Q: The target is Group-specific protein, with this sequence: MKKFRGKKRYFRNLWEEVNTFDLQLDPDDWFDFFHTHLDFWGVGKNNLKIRREHIKAHVALYNRTLKLLEGFEKPYQTWICIDEQDPALDAVYIHTPNPNDHNFPHKIEALEWNGKLPHTFKDLIDLQQFDVSYLQTEYGEEFYIQSKEQPIKLGTRNQ

The starting minibinder is: RKKESFLIDLKVLMRYYFGDVVSYDEIYKVLMELAKYEPEEMAERLLAYAREKLSEENYERVVKKVKKYLKRL

Structure prediction before any mutation:
């Protein structure tokens, strides 16, 4: 069922979810990939205000995640993925690799970085505090946004 | 919501395990096809694809991850 009684209600629900988000990770557990995301209102796919607010809320969600991880002693990386093909797949990812697990690749394949963002949301991302990488496909672009202070950078290929 | 959450998990899983054997364009093509189905059928189709493309060892790892992600829904 659509939750659109109006843009105002949708935005209120977005920010309530951001402001009440709590990270449920056991700091001593090694695990795979984990994500959290905010529902995208399908009516808003071509609505710039809705798209921008959804992105802004994910940036806030990411910053809250970083704050909740401040005591975490294990290696981790986090990022925001902005999916231009399907905004419903925007998410904040957390990866805490197991250093003793030699059977899994621990790296995302290298991403191209150019420091540019689309005009539609570039003002929502502070490039003095964030690194941006992207992946170009024939279906569109994905943008990977990560704090410059991350201990493990996304998109670095070991070769 | 469950569908989108599962797709988000599958996207990362595919980049991690298939990234050395198929292109990113193919990964997104497969993902967009999977998006047409409900999570259980997505899983079945992804595992059939994984059996075709991955070594036996990596296929078994993907099976375990897909089952874990389904249980998380």
């Amino acid at each position: 069922m659509k939750k659109f009684r109006g843009k105002k209600r949708y935005f209120r629900n977005l920010w309530e979810e951001v402001n009440t988000f709590d990270l449920q990770l056991d700091p001593d557990d090694w695990f795979d990939f984990f994500h959290t995301h905010l529902d995208f209102w399908g009516v808003g796919k071509n609505n710039l205000k809705i798209r921008r607010e959804h992105i802004k809320a994910h940036v806030a969600l990411y910053n809250r995640t970083l704050k909740l991880l401040e005591g975490f002693e294990k290696p981790y990386q986090t990022w925001i993925c902005i999916d231009e093909q399907d905004p419903a797949l925007d998410a904040v990812y957390i990866h805490t690799p197991n250093p003793n697990d030699h059977n899994f690749p621990h790296k995302i394949e290298a991403l191209e970085w150019n420091g540019k963002l689309p005009h539609t949301f570039k003002d929502l991302i502070d490039l003095q505090q964030f690194d941006v990488s992207y992946l170009q496909t024939e279906y569109g672009e994905e943008f990977y946004i990560q704090s410059k202070e991350q201990p493990i950078k996304l998109g670095t290929r070991n070769q | 919501r469950k569908k989108e959450s599962f797709l988000i998990d599958l996207k990362v899983l595919m980049r991690y395990y298939f990234g050395d054997v198929v292109s990113y364009d193919e990964i997104y093509k497969v993902l967009m096809e999977l998006a047409k189905y409900e999570p259980e059928e997505m899983a079945e189709r992804l595992l059939a694809y994984a059996r075709e493309k991955l070594s036996e060892e990596n296929y078994e790892r993907v099976v375990k991850k897909v089952k874990k992600y389904l249980k998380r829904l």

All structures and outcomes here are computed, not measured.

How does a candidate with I8V, R15L and Y28R fare?

A: The calculation disfavors it, so the starting design remains the baseline. In binder helix 1, Val8 keeps the target's His35 and Leu89 but loses His37, Ala91 and Tyr93, while Leu15 gives up the target's Ile108 and Tyr144. In helix 2, Arg28 retains only the target's Tyr139. The binder also shifts, and no single change can be blamed.

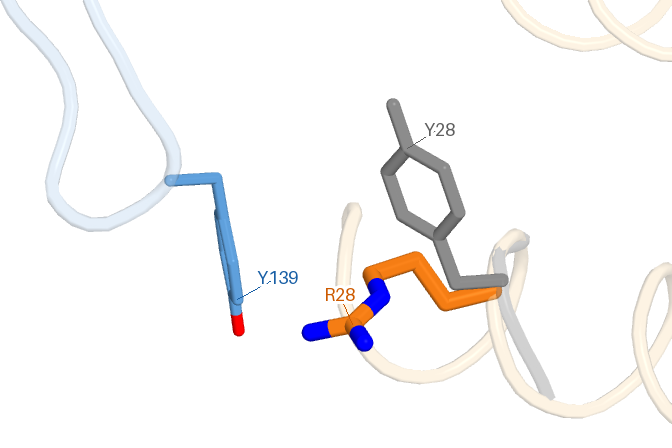
Y28R near target Tyr139, with the old binder overlaid on the new pose (old side chain gray, new orange, target blue). Only one of the repeated predictions is pictured each time, with dashes for its possible hydrogen bonds; some don't hold up in repeat predictions, and the text doesn't count them.

Q: What about Y24N with N58W?

A: This pair is favored and becomes the baseline. Asn24 in helix 2 rests against the target's Leu135, as tyrosine does. In helix 4, Trp58 trades a faint touch on the target's Asn103 for contact with its Pro105. Aromatic rings often suit proline, but contacts move elsewhere too, so the cause is uncertain.

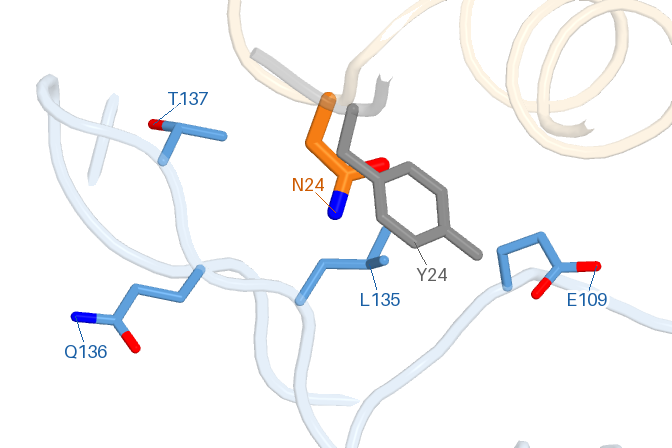
Y24N beside target Leu135 and Thr137.

Q: What comes of R15L and Y17V?

A: They are disfavored by the calculation. Binder Arg15 lies against the target's Ile108 and Leu135 and forms a salt bridge with its Glu142. Uncharged leucine cannot make that bridge, and meets the target's Phe104 as the binder shifts. Binder position 17 only grazes the target either way.

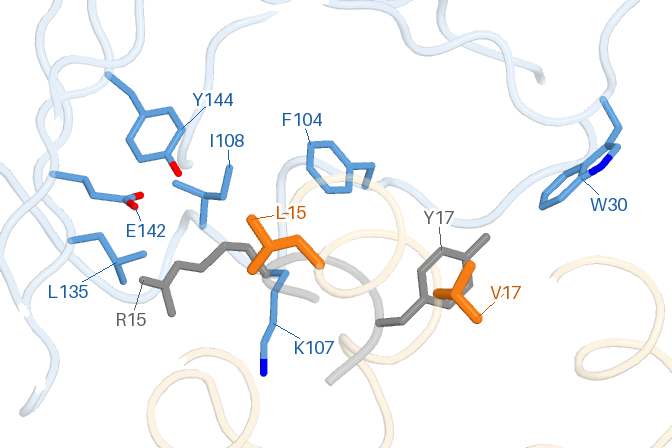
R15L and Y17V with target Trp30, Phe104, Ile108 and Glu142.

Q: And V12A together with S55D?

A: The calculation favors them, and both carry forward. Ala12 in helix 1 touches the target's Phe33 and Tyr93, just as valine does, while binder loop position 55 has no lasting contact before or after. A smaller side chain may sit more easily against those rings, but the contacts don't explain the gain.

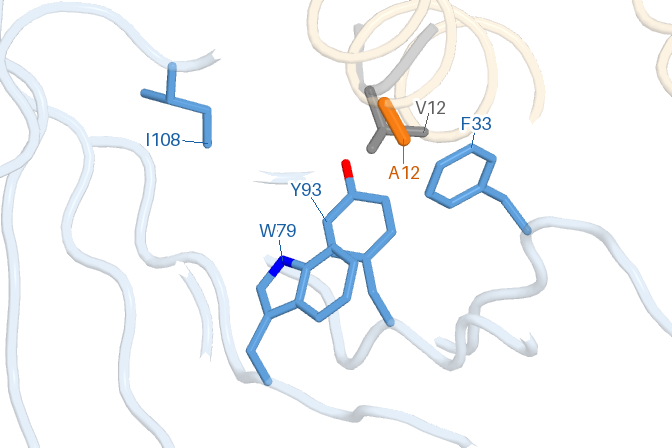
V12A facing target Phe33, Trp79 and Tyr93.

Q: How do R15K and K29R do?

A: This candidate is disfavored. Binder Lys15 keeps the salt bridge to target Glu142 but loses Ile108 and Leu135. Arg29 in helix 2 adds a bridge to target Glu138, while binder Arg1 loses its bridge to target Glu17. Charge alone may not replace arginine's reach at position 15.

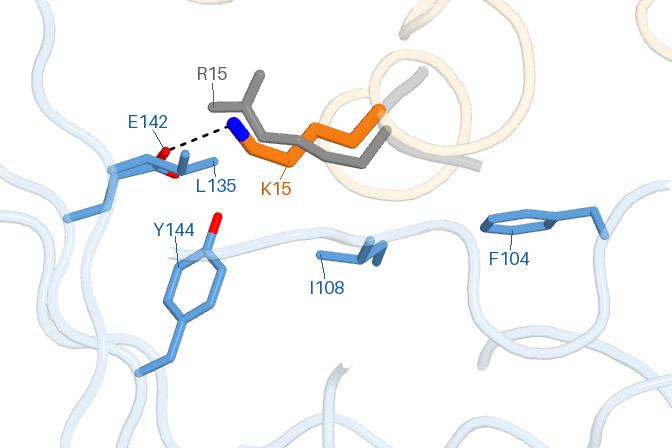
R15K among target Ile108, Leu135 and Glu142.

Q: What happens with D25A and Y69R?

A: The calculation strongly disfavors them. Despite the like charges, Asp25 in helix 2 lies against target Glu138 and hydrogen-bonds to its backbone, which alanine's side chain cannot do. In helix 4, Arg69 loses tyrosine's hydrogen bond to target Asp32. Either loss could matter.

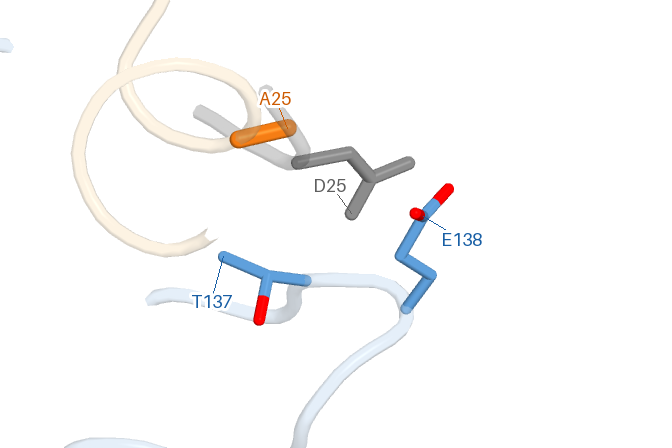
D25A next to target Thr137 and Glu138.

Q: Where do A12W and W58L land?

A: They are disfavored relative to the baseline. Binder Trp12 keeps the target's Phe33 and Tyr93 and adds its Trp79, Ile108, Tyr144 and Leu154. Binder position 58 has no stable contact in either design here. The broader contact doesn't explain the result, though crowding at position 12 is possible.

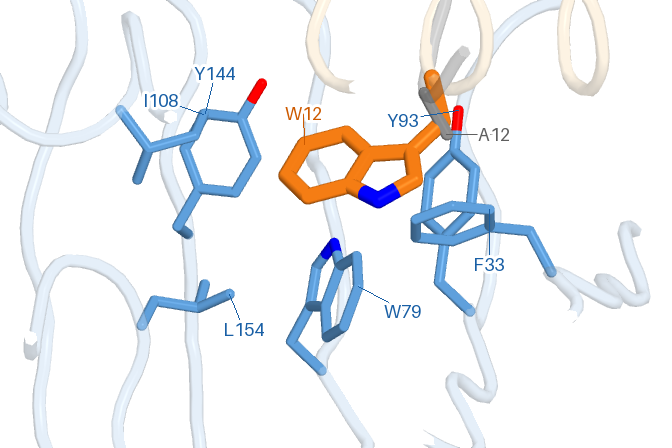
A12W amid target Phe33, Trp79, Tyr93 and Tyr144.

Q: What about Y17F, Y28Q and R51K?

A: The trio is favored by the calculation and joins the baseline. Binder Tyr28 hydrogen-bonds to target Asp83, whereas Gln28 bonds to target Gln85, keeping Tyr139 and adding Thr137. Binder Met32 and Trp58 also pick up the target's Gln85 and Asn103, respectively. Binder positions 17 and 51 make no lasting contact, so glutamine's compact amide is a plausible contributor, though it is never tested alone.

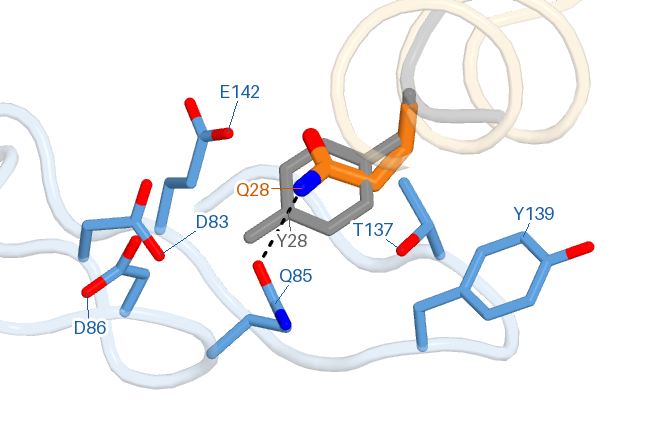
Y28Q with target Asp83, Gln85, Thr137 and Tyr139.

Q: How does L7F with A12V compare?

A: The calculation disfavors it. Phe7 in helix 1 meets target Leu89, as leucine does, and Val12 adds target Trp79. Meanwhile, binder Glu4 leaves target Leu89 and sits near the like-charged Asp39. The result fits a preference for alanine at position 12, but L7F could also be responsible.

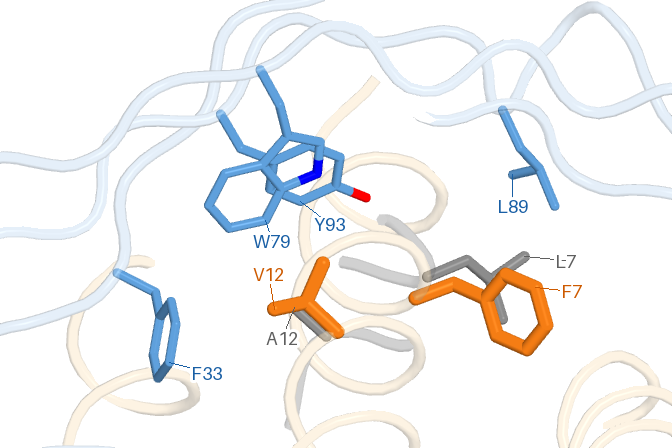
A12V and L7F near target Phe33, Trp79, Leu89 and Tyr93.

Q: And R1E, S5L and N24G?

A: These are heavily disfavored, and the binder cannot be placed reliably. In the baseline, binder Arg1 pairs with the target's Glu17 and Asp39, Ser5 hydrogen-bonds to target His35, and Asn24 touches target Leu135. Glutamate would likely repel those acids, leucine lacks serine's hydroxyl, and glycine may loosen helix 2.

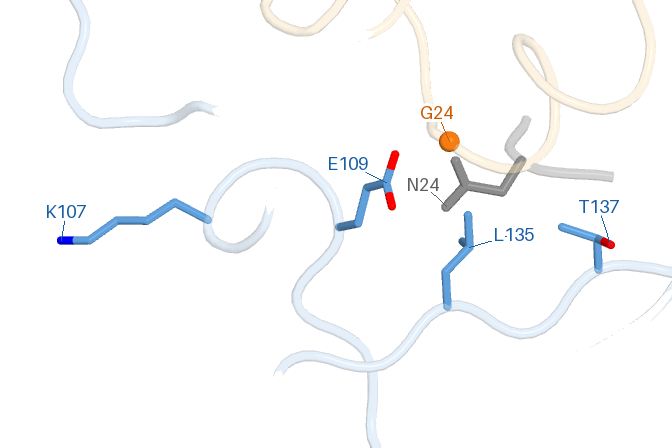
N24G near target Leu135 and Thr137.

Q: What do S5T and I8A give?

A: A strongly disfavored candidate. Binder Thr5 gains a hydrogen bond to target His37. However, Ala8 keeps only target His35 and a backbone hydrogen bond with Tyr93, giving up isoleucine's packing against the target's His37, Leu89, Ala91 and Tyr93. Uncovering this largely nonpolar patch probably outweighs the new bond.

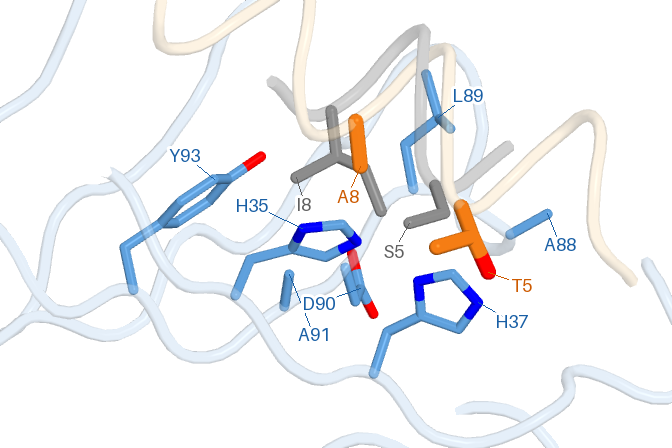
I8A and S5T by target His35, His37, Leu89 and Tyr93.

Q: What is the outcome for K11E and A12V?

A: The calculation disfavors them by a wide margin and finds no dependable binding arrangement. Lys11 in helix 1 bridges the target's Asp83 and Glu142, so glutamate would put a negative charge beside both. Since other designs with Val12 still dock in the predictions, the charge reversal is the likelier cause.

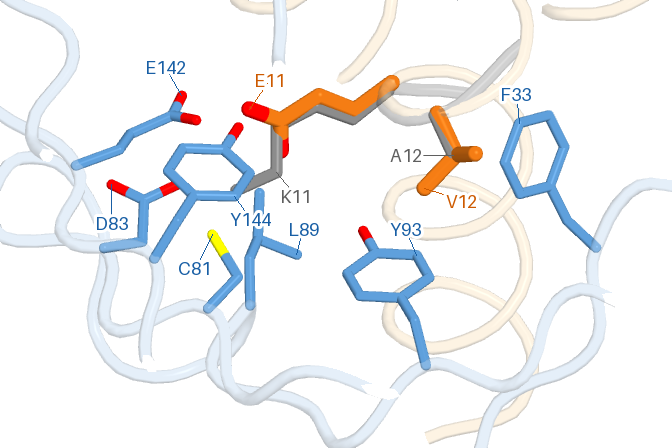
A12V and K11E overlaid on the earlier pose, near target Phe33, Asp83, Tyr93 and Glu142.

Q: How about E4Y, D9E and N24D?

A: That combination is disfavored. In helix 1, Tyr4 adds target Ala88 to its Leu89 contact, and Glu9 engages target His35 more extensively than aspartate. Binder Asp24 stays on target Leu135, while binder Gln28 loses target Thr137. These contacts offer no clear explanation.

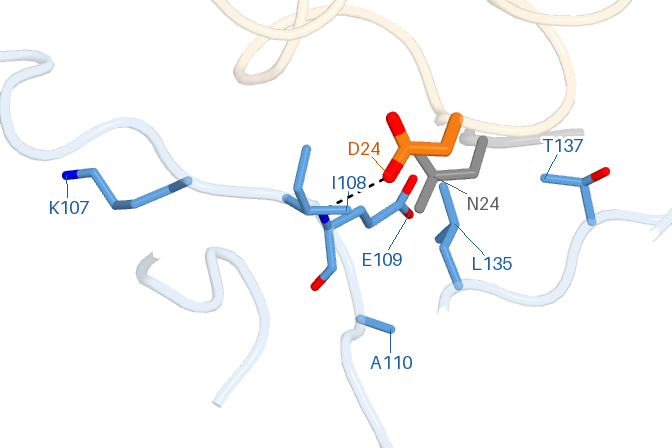
N24D alongside target Glu109, Leu135 and Thr137.

Q: What follows from Y16R, N24L and R72I?

A: They are sharply disfavored, leaving the binder's placement uncertain. Tyr16 in helix 1 nestles among the target's Phe33, Asn103, Phe104 and Pro105 and hydrogen-bonds to its Asp101, a site arginine may fit poorly. Ile72 in helix 4 also cannot reproduce arginine's hydrogen bond to the backbone of target Phe33. Whether Leu24 keeps target Leu135 is unknown.

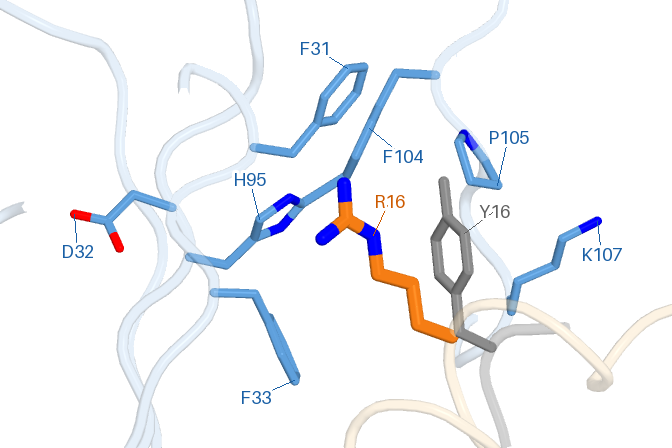
Y16R among target Phe33, Phe104 and Pro105.

Q: And a candidate with S5T, I8W and R15N?

A: The calculation strongly disfavors it. The binder docks differently, with Trp8 on the target's His35 and Thr36, away from Leu89 and Tyr93. Thr5 touches target His35 without serine's hydrogen bond, and Asn15 loses the bridge to target Glu142. Tryptophan may be too bulky for isoleucine's site, although losing Arg15 could also move the binder.

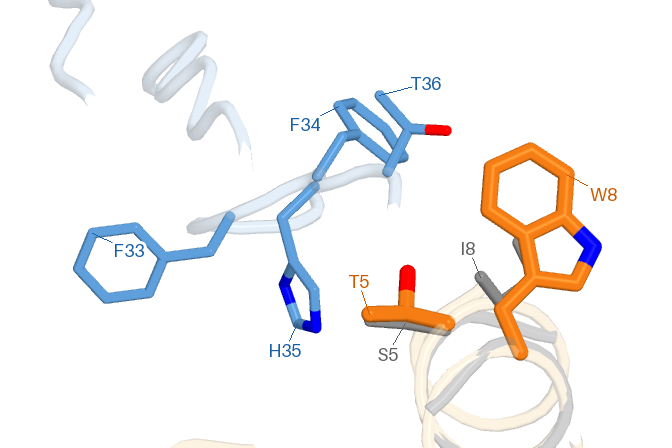
I8W and S5T near target His35 and Thr36, with the old binder overlaid on the new pose.

Q: How do K11Y, Y16F and Q28K fare?

A: They are heavily disfavored, with no trustworthy model of the complex. Tyr11 lacks the charge that pairs with the target's Asp83 and Glu142, Phe16 lacks the hydroxyl for target Asp101, and Lys28 replaces the amide that bonds to target Gln85. Their effects cannot be separated.

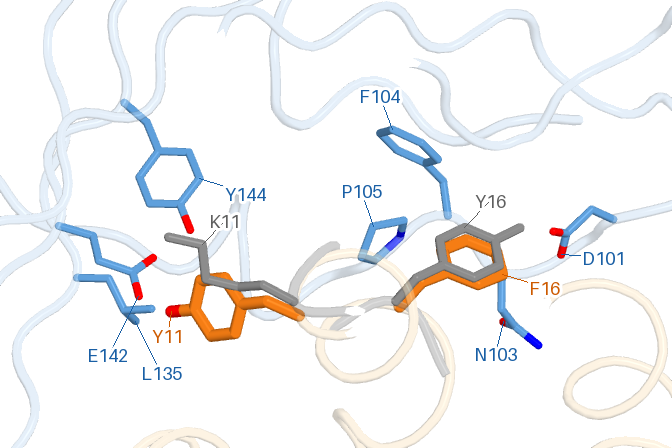
Y16F and K11Y overlaid on the earlier pose, near target Asp101, Phe104 and Glu142.

Q: Which design is best overall?

A: The one carrying V12A, Y17F, Y24N, Y28Q, R51K, S55D and N58W. It is strongly favored over the start, and its interface is predicted with confidence. Its sequence is: RKKESFLIDLKALMRYFFGDVVSNDEIQKVLMELAKYEPEEMAERLLAYAKEKLDEEWYERVVKKVKKYLKRL

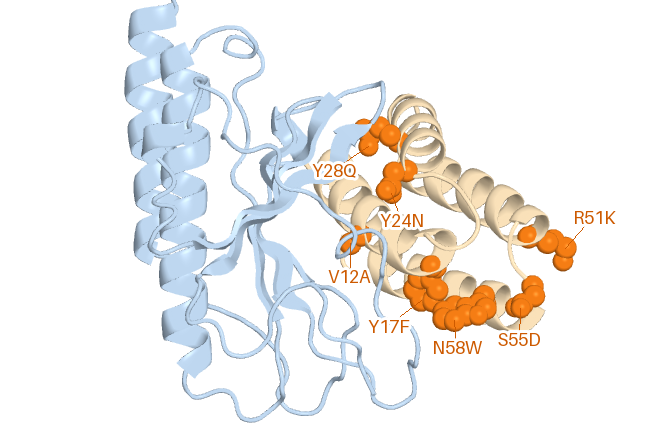
The final complex, with the target pale blue, the binder pale orange and side chains that differ from the start as orange spheres.

Q: What does this target want from a binder?

A: The predictions favor an interface built around helix 1, though the grouped changes make each residue's role an inference. Branched, nonpolar Ile8 covers the target's patch around His35, Leu89 and Tyr93. Small Ala12 faces the target's Phe33 and Tyr93, and Tyr16 offers a ring to target Phe104 and a hydrogen bond to Asp101.

They also favor positive charges facing the target's acids: binder Arg1 for Glu17 and Asp39, Lys11 for Asp83 and Glu142, and Arg15 for Glu142. Compact polar groups supply hydrogen bonds, from binder Ser5 and Asp9 to target His35, Asp25 to the backbone of target Glu138, and Gln28 to target Gln85.

The calculations argue against acids at binder positions 1 and 11, smaller or much bulkier residues at 8, enlarging Ala12, and replacing Arg15 or Tyr16. Giving up the hydrogen bonds of Asp25 and Tyr69 together is also disfavored, and extra contacts alone do not ensure better predicted binding.